Designing a minibinder for a Cyclobacterium protein

The target is the regulator of cell morphogenesis and NO signaling from Cyclobacterium.

Target sequence: MDLDMRTASLGAIVTANSWTTDVFDAYGIDYCCRGSERLSDTCERLSIPLDLIADQLQSYVDHHASPRFSFDFWPIGLLASYIERKHHRYVKTQIPLLVNLFKEALHEPSEQMDILFEVKRVFWKAAEDLLDHIQREERILFPYLRKMEANEEGDIPFAAPHFGTVRHSIINLFREHEKEGIWLQQIRDITNNFSLPAQAGYWERLLFPQLAAFEQDMKTHLHLENNILFPKALAVAEKVGAGA

Starting binder sequence: SDILEEYGISPEEFREQLEIIFEYLKERFGDIDPDVDYYMEPENIEKGMEIVQNAQDGNIDKVLEIIAQ

Co-folded model of the target and the binder:
């Protein structure tokens, strides 16, 4: 990693080396929806010593020195296909499974019944929003991105739509991501970081780790869209619109 | 293999990237069905890695050349 950790944005740090998410997660830093913030500004806002976290980030990168694949240079169509296969499929598969785990956990006695009901309430909101959100990305945005890519390559004729329409769509998706992030944070807060008491029942012991895994997948998913796909899409749309 | 370790990619991640790339190529170009298992064989992994790197760099013509070999 050749970035200066002290001046780089959160999104740029994660994009350059995804192992850095382990450090950000330990500090509760939102690199997904606040990816445009500089590390220094985030540290000031959260009262985190900048030199300490920057040294930890660098040390972590050094101990995982083999670079992971970087999505920076991926064609937007290929990245969209990756997101569909890796993250959208996961969400669509995991939501029904989590719904069943909630139902089973709520049918057994628990010292945490109030917590389980509240987590379920928040999860239902997040799940409904995510399914609608993903459908709009797959039916509207991603096909549009693929047409822009094909036009840039000279593969098909393409009447340039208004750049403002693409920009408006992406701004709305950013706002939806913010709500989704808030709901996932609420679930983490309600569960006290997905903690299980010693007396947790069988179904709670299955549910909480899968909620934690769902949150982790969503963080990667939102990072790829917010910090990589959407900025690339806006840049291409502006170029195509400017030439029209 | 040693190439995959040099790039910090597990065999499972490598297969997944090839599958995604080949699905993308099939959707975009239609008449192409490259075999992921071929590129997972030890003697072909170097070509597979070349495909992954060129696809990630946007060099799709080069990817198609490698597949045609």
């Amino acid at each position: 990693m050749d970035l200066d950790m002290r001046t780089a944005s959160l999104g740029a740090i994660v994009t350059a080396n995804s192992w850095t998410t382990d450090v950000f997660d330990a500090y509760g830093i939102d690199y997904c929806c606040r990816g445009s913030e500089r590390l220094s500004d985030t540290c000031e806002r959260l009262s985190i010593p900048l030199d300490l976290i920057a040294d930890q980030l660098q040390s972590y990168v050094d101990h995982h020195a083999s670079p992971r694949f970087s999505f920076d240079f991926w064609p937007i169509g290929l990245l969209a296909s990756y997101i569909e296969r890796k993250h959208h499929r996961y969400v669509k598969t995991q939501i029904p499974l989590l719904v069943n785990l909630f139902k089973e956990a709520l049918h057994e006695p628990s010292e945490q019944m109030d917590i389980l009901f509240e987590v379920k309430r928040v999860f239902w909101k997040a799940a409904e929003d995510l399914l609608d959100h993903i459908q709009r990305e797959e039916r509207i945005l991603f096909p549009y991105l693929r047409k822009m890519e094909a036009n840039e390559e000279g593969d098909i004729p393409f009447a340039a739509p208004h750049f403002g329409t693409v920009r408006h769509s992406i701004i709305n998706l950013f706002r939806e991501h913010e709500k989704e992030g808030i709901w996932l944070q609420q679930i983490r807060d309600i569960t006290n970081n997905f903690s299980l008491p010693a007396q947790a029942g069988y179904w709670e012991r299955l549910l909480f780790p899968q909620l934690a895994a769902f949150e982790q997948d969503m963080k990667t998913h939102l990072h790829l869209e917010n910090n990589i796909l959407f900025p690339k899409a806006l840049a291409v749309a502006e170029k195509v619109g400017a030439g029209a | 293999s040693d190439i995959l370790e040099e790039y910090g990619i597990s065999p499972e991640e490598f297969r997944e990237q090839l599958e995604i790339i080949f699905e993308y190529l099939k959707e975009r170009f239609g008449d192409i069905d490259p075999d992921v298992d071929y590129y997972m064989e030890p003697e072909n992994i170097e070509k597979g890695m070349e495909i992954v790197q060129n696809a990630q760099d946007g060099n799709i013509d080069k990817v198609l050349e490698i597949i045609a070999q």

All structures and binding outcomes here are computed predictions, not measurements.

1. Q: How does the variant with Ile3 to Leu and Glu27 to Asp compare in predicted binding with the template, the best binder so far?
A: They are roughly level, so the starting design stays. Position 3, in the binder's first helix, makes no lasting target contact with either residue. In helix 2, Glu27 rests against the target's Arg146, and the shorter Asp forms a salt bridge with it, to no evident net benefit.

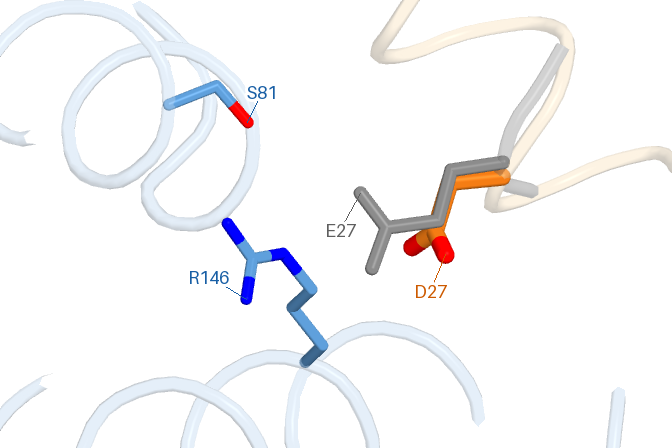
Glu27 to Asp, with the old side chain in gray, the new one in orange and the target's Ser81 and Arg146 in blue. Dashes in these pictures mark polar contacts in a single prediction; the description keeps to bonds found in a majority of the models.

2. Q: True or false: combining Ile9 to Val, Gln17 to Leu and Glu27 to Asp strengthens predicted binding.
A: True, and all three substitutions enter the template. Loop residue 9 gives up its contact with the target's Phe69. In helix 2, Gln17 only grazed the target's Trp74, whereas Leu17 settles against Phe69, and Asp27 again pairs with Arg146. A hydrophobic leucine against an aromatic ring is a plausible source of the gain, though it is not tested alone.

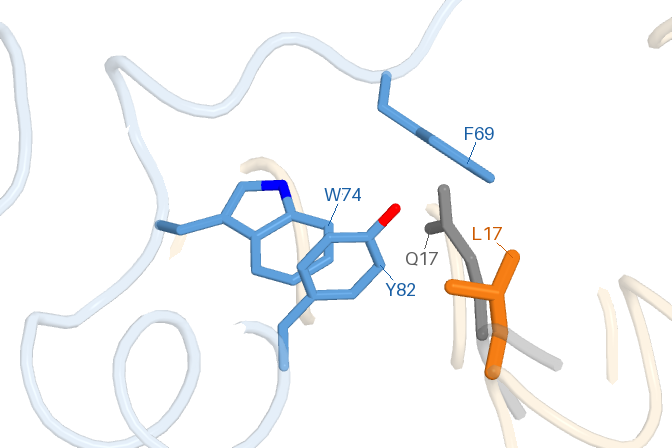
Gln17 to Leu, with the target's Phe69, Trp74 and Tyr82.

3. Q: What do Ile20 to Val, Glu23 to Asp and Ile60 to Phe do to predicted affinity?
A: Affinity decreases, and the template stays. In helix 2, Val20 keeps isoleucine's contacts with the target's Ser81, Tyr82 and Arg85, and Asp23 keeps the salt bridge to Arg85. In helix 5, Phe60 leans on the target's Pro75, which Ile60 only brushed. Elsewhere, the binder's Tyr7 meets the target's Arg68, but the binder's Glu16 loses its salt bridge to Lys86. The smaller valine may fill its site less well, although no single substitution can be blamed.

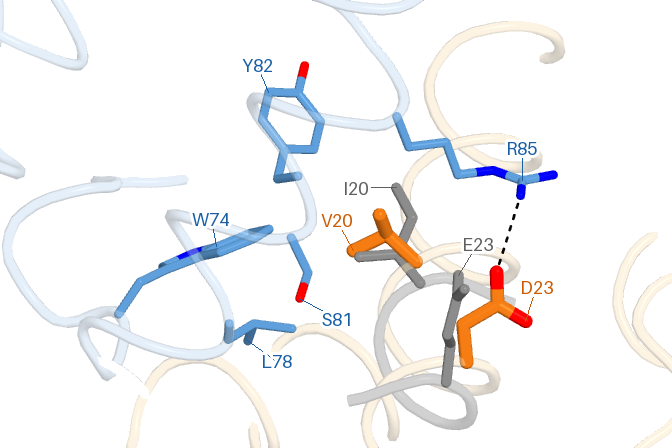
Ile20 to Val and Glu23 to Asp, with the target's Trp74, Leu78, Ser81, Tyr82 and Arg85.

4. Q: Does Arg28 to Thr improve modelled recognition of the target?
A: No, recognition worsens, and Arg28 stays. From helix 2, the arginine reaches a target loop to form a salt bridge with Asp155. Threonine, short and uncharged, finds no lasting partner, and the binder's Ile21 also slips off the target's Leu78. This acidic part of the target appears to favor a long, positive side chain.

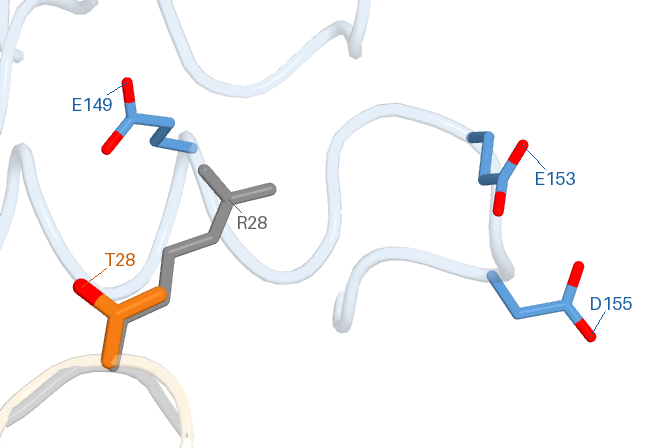
Arg28 to Thr, with the target's Glu149, Glu153 and Asp155.

5. Q: How do Glu23 to Asp and Ile66 to Leu alter the binder's predicted recognition of the target?
A: Recognition is essentially unchanged, and neither is kept. Both acids at position 23 form a salt bridge with the target's Arg85. Position 66, in helix 5, stays clear of the target as either isoleucine or leucine.

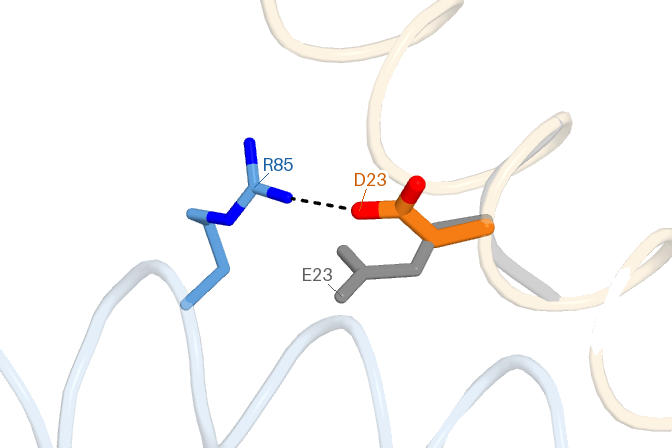
Glu23 to Asp, with the target's Arg85.

6. Q: How does Glu23 to Asp alone stack up against the template on predicted binding?
A: It is about even, so Glu23 remains. The salt bridge to the target's Arg85 survives the shortening, suggesting that side-chain length matters little here. The decline in variant 3 therefore more likely involves Val20, Phe60 or the combination.

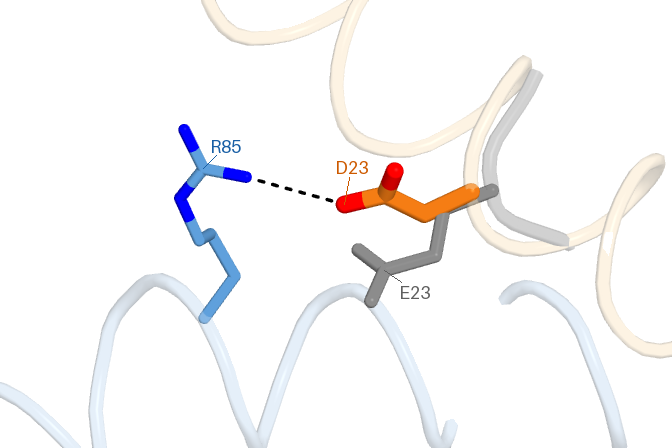
Glu23 to Asp as a single substitution, beside the target's Arg85.

7. Q: True or false: Asp35 to Ser with Tyr38 to Ala strengthens computed binding.
A: False; binding is much the same, and the template stands. Position 35 lies in a binder loop and position 38 in helix 3, and neither engages the target before or after. That probably explains why removing a charge and an aromatic ring matters so little.

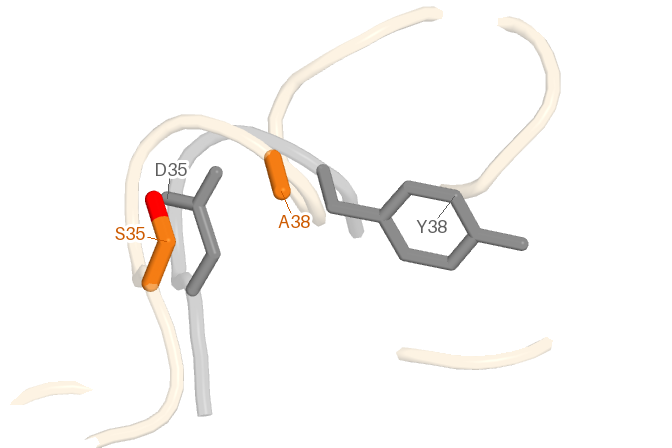
Asp35 to Ser and Tyr38 to Ala, with no target residue near enough to draw.

8. Q: What effect does Tyr24 to Val have on predicted affinity?
A: Affinity drops sharply, and Tyr24 is retained. This helix 2 tyrosine lies against the target's Gly77, Leu78 and Glu149 and makes a hydrogen bond to Glu149. With valine, the binder can no longer be placed reliably on the target. Glycine's lack of a side chain leaves room for a ring, and the site seems to need both tyrosine's reach and its polar tip, which valine lacks.

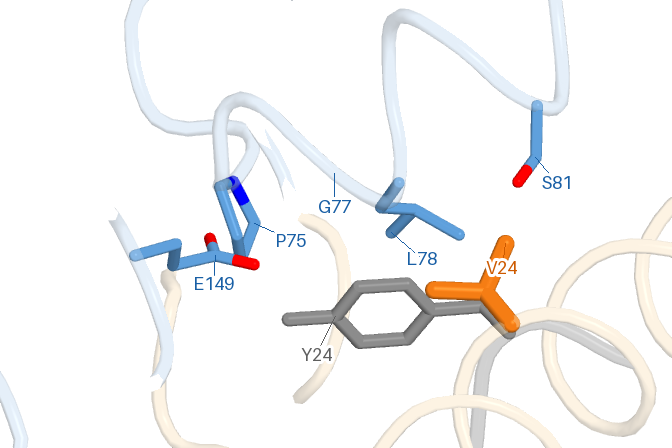
Tyr24 to Val, overlaid on the template's pose, with the target's Pro75, Gly77, Leu78, Ser81 and Glu149.

9. Q: Does Glu12 to Asp confer better predicted recognition of the target?
A: No; recognition is about the same, and Glu12 stays. Although position 12 is in helix 2, neither acid holds a contact with the target. The binder's Glu16 comes to rest against the target's Arg85, without a discernible benefit.

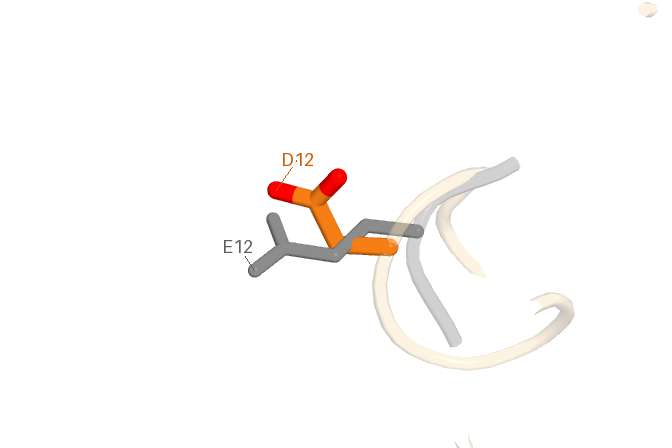
Glu12 to Asp, with no target residue close enough to show.

10. Q: How do Lys26 to Arg and Ile60 to His change modelled recognition?
A: Recognition improves, and both join the template. Position 26, in helix 2, has no lasting target contact either way. Ile60 skimmed the target's Pro75, and His60 lightly touches both Pro75 and Glu153. The larger change is at the binder's Arg28, which adds salt bridges to the target's Glu149 and Glu153 and a contact with Ala150, while the binder's Ile21 eases off Leu78. The gain may come indirectly through Arg28, but it cannot be assigned to either substitution.

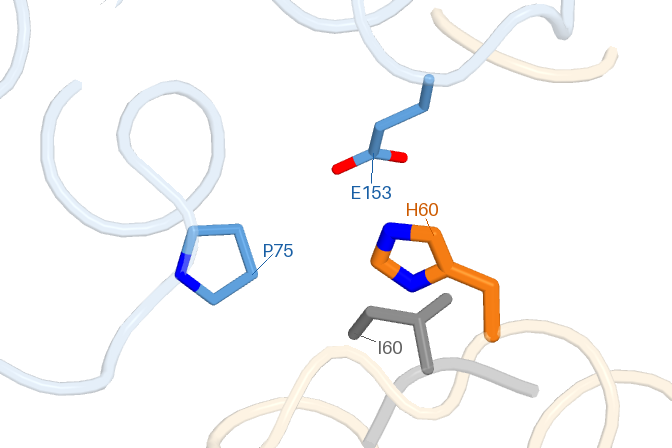
Ile60 to His, with the target's Pro75 and Glu153.

11. Q: Where does the variant with Asp27 to Glu and His60 to Ile stand against the template on predicted binding?
A: Behind it, so Asp27 and His60 remain. Both restored residues make closer contact: Glu27 with the target's Arg146, which Asp27 only grazes in this template, and Ile60 with Pro75. However, the binder's Arg28 leaves the target's Ala150, and the binder's Gln56 loses a hydrogen bond to Trp74. As in variant 3, a hydrophobic residue pressed against Pro75 accompanies a decline, though neither variant isolates it.

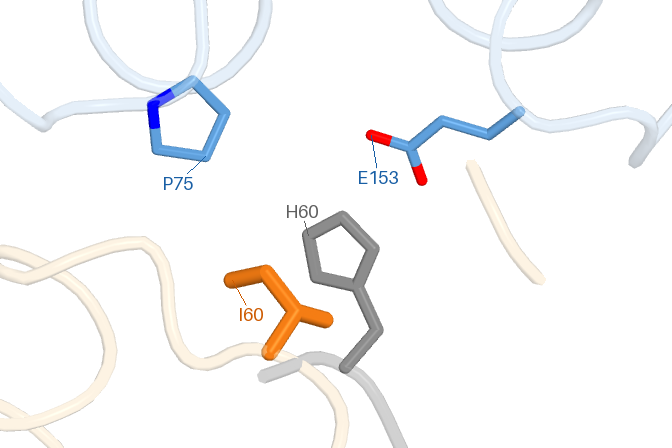
His60 to Ile, with the target's Pro75 and Glu153.

12. Q: True or false: Glu16 to Ala, Glu19 to Asn and Ile20 to Phe together strengthen predicted binding.
A: False; it becomes far weaker, and none is kept. In the template's helix 2, Glu16 forms a salt bridge with the target's Lys86 and Glu19 with Arg85, while Ile20 nestles against Ser81, Tyr82 and Arg85. The variant has no dependable bound arrangement. Removing negative charge opposite a basic patch could be responsible, as could crowding a bulky ring into isoleucine's place.

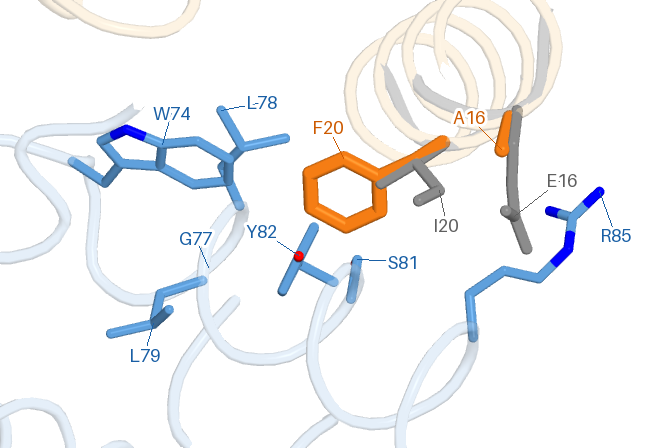
Ile20 to Phe and Glu16 to Ala, overlaid on the template's pose, with target residues including Leu78, Ser81, Tyr82 and Arg85.

13. Q: How is computed affinity affected by Arg28 to Leu, Ala55 to Trp and Gly58 to Tyr?
A: It falls steeply, and the template is unchanged. No convincing complex emerges. Leucine cannot reproduce Arg28's salt bridges to the target's Glu149, Glu153 and Asp155, a loss consistent with variant 4. Ala55 in helix 4 sits at the edge of the target's Pro75 and Leu78, and loop residue Gly58 just reaches Pro75, so large rings at these positions may also clash.

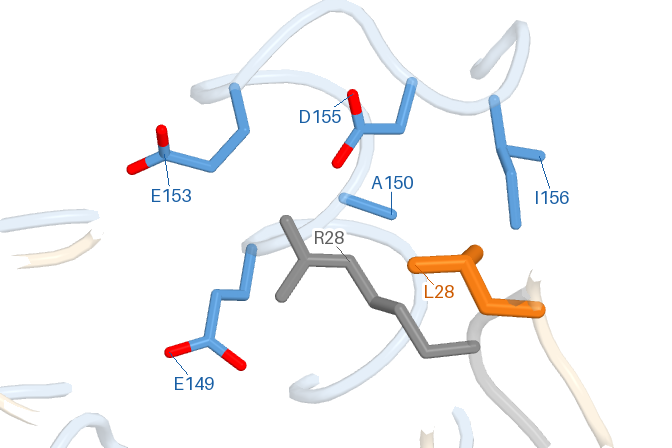
Arg28 to Leu, with the target's Glu149, Ala150, Glu153, Asp155 and Ile156.

14. Q: Do Glu13 to Val and Ala55 to Trp improve predicted recognition of the target?
A: No, recognition is much worse, and both are dropped. The binder's position on the target again becomes uncertain. Valine removes the charge that lets Glu13, in helix 2, pair with the target's loop residue Arg68. Trp55 is shared with variant 13, which hints at too little room near the target's Pro75 and Leu78, but its effect is never seen alone.

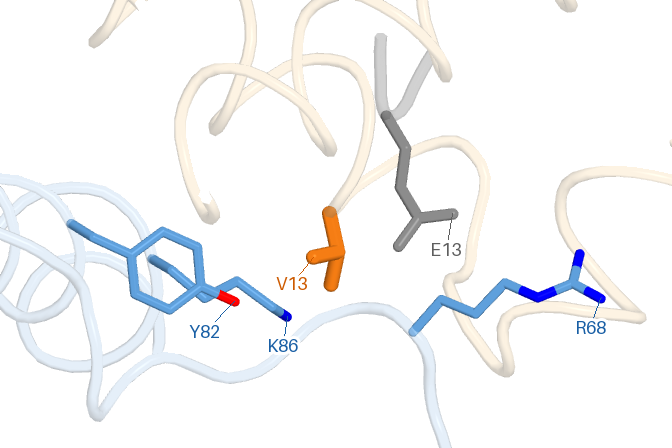
Glu13 to Val, with the target's Arg68, Tyr82 and Lys86.

15. Q: How does Ile21 to Thr alter the way the binder is predicted to recognise the target?
A: Recognition improves, and Thr21 enters the template. Both residues at this helix 2 position only brush the target's Leu78. The binder's Gln56, in helix 4, now lies against Leu78 but loses its hydrogen bond to Trp74, and the binder's Leu17 loses a contact with Tyr82. The smaller threonine may let its neighbours settle differently, but the contacts do not clearly explain the gain.

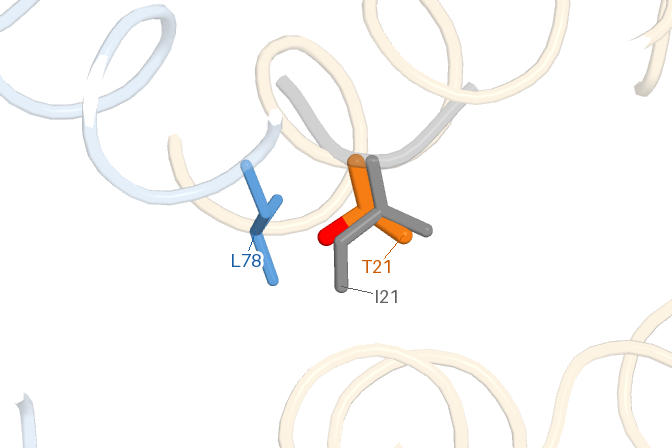
Ile21 to Thr, with the target's Leu78.

16. Q: How does the variant with Glu16 to Lys and Ile20 to Glu compare with the template on expected binding?
A: It falls far behind, with no reliable placement on the target, and the template stays. Lys16 would put a positive charge opposite the target's Lys86, where Glu16 made a salt bridge. Glu20 would put a charge where hydrophobic isoleucine fits against the target's Ser81, Tyr82 and Arg85. Either could disrupt the interface.

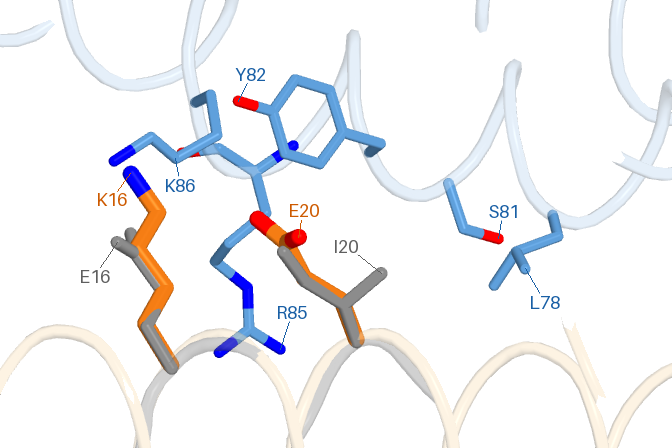
Ile20 to Glu and Glu16 to Lys, overlaid on the template's pose, with the target's Leu78, Ser81, Tyr82, Arg85 and Lys86.

17. Q: True or false: Glu13 to Arg, Glu19 to Asp and Tyr24 to His strengthen modelled binding.
A: False; binding is far weaker, no trustworthy complex forms in the prediction, and none is kept. Arg13 would face a like charge in the target's Arg68. Asp19 keeps its charge but has less reach toward the target's Arg85. His24 is aromatic but may be too short to span the target's Gly77, Leu78 and Glu149 as tyrosine does, in keeping with variant 8. Their separate effects are unknown.

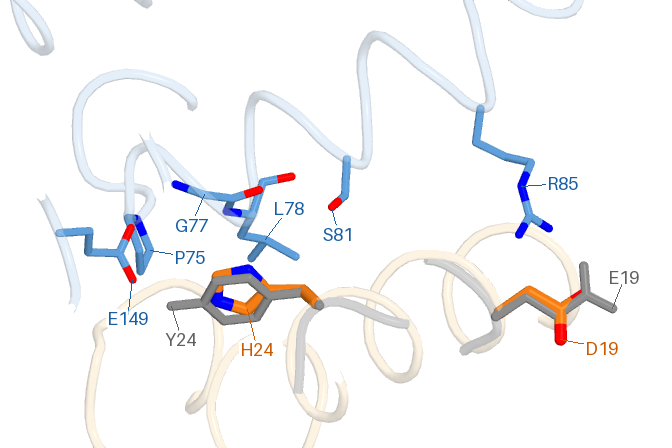
Tyr24 to His and Glu19 to Asp, overlaid on the template's pose, with target residues including Gly77, Leu78, Arg85 and Glu149.

The best design overall is variant 15, which carries Ile9 to Val, Gln17 to Leu, Ile21 to Thr, Lys26 to Arg, Glu27 to Asp and Ile60 to His. It is predicted to bind far better than the starting design, with a confidently modelled interface.

Final binder sequence: SDILEEYGVSPEEFRELLEITFEYLRDRFGDIDPDVDYYMEPENIEKGMEIVQNAQDGNHDKVLEIIAQ

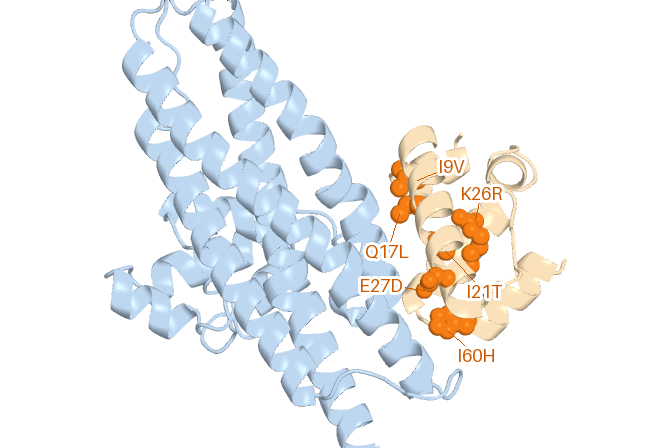
The final complex, with the target in pale blue, the binder in pale orange and the side chains that differ from the start as orange spheres.

For this target, the predictions favor an interface carried mainly by the binder's helix 2. The clearest evidence, from single substitutions, supports Tyr24 against the target's Gly77, Leu78 and Glu149, a long, positive Arg28 among Glu149, Glu153 and Asp155, and threonine over isoleucine at position 21.

Combined substitutions suggest keeping medium-sized hydrophobic residues in the binder: Leu17 against the target's Phe69, and Ile20 against Ser81, Tyr82 and Arg85. They also favor acids opposite the target's basic residues, with Glu13 facing Arg68, Glu16 facing Lys86 and Glu19 facing Arg85. Either acid serves at position 23, which also pairs with Arg85. At the edges, the binder's Asp27 meets Arg146, its Gln56 lies against Trp74 and Leu78, and its Gly8 backbone makes a hydrogen bond to Arg68.

The predictions argue against shrinking Tyr24 or removing Arg28's charge. More tentatively, they discourage neutral or positive residues at binder positions 13 and 16, replacing Ile20, and bulky rings at 55, 58 or 60, near the target's Pro75. The substitutions tried away from the interface at 3, 12, 35, 38 and 66 make little predicted difference.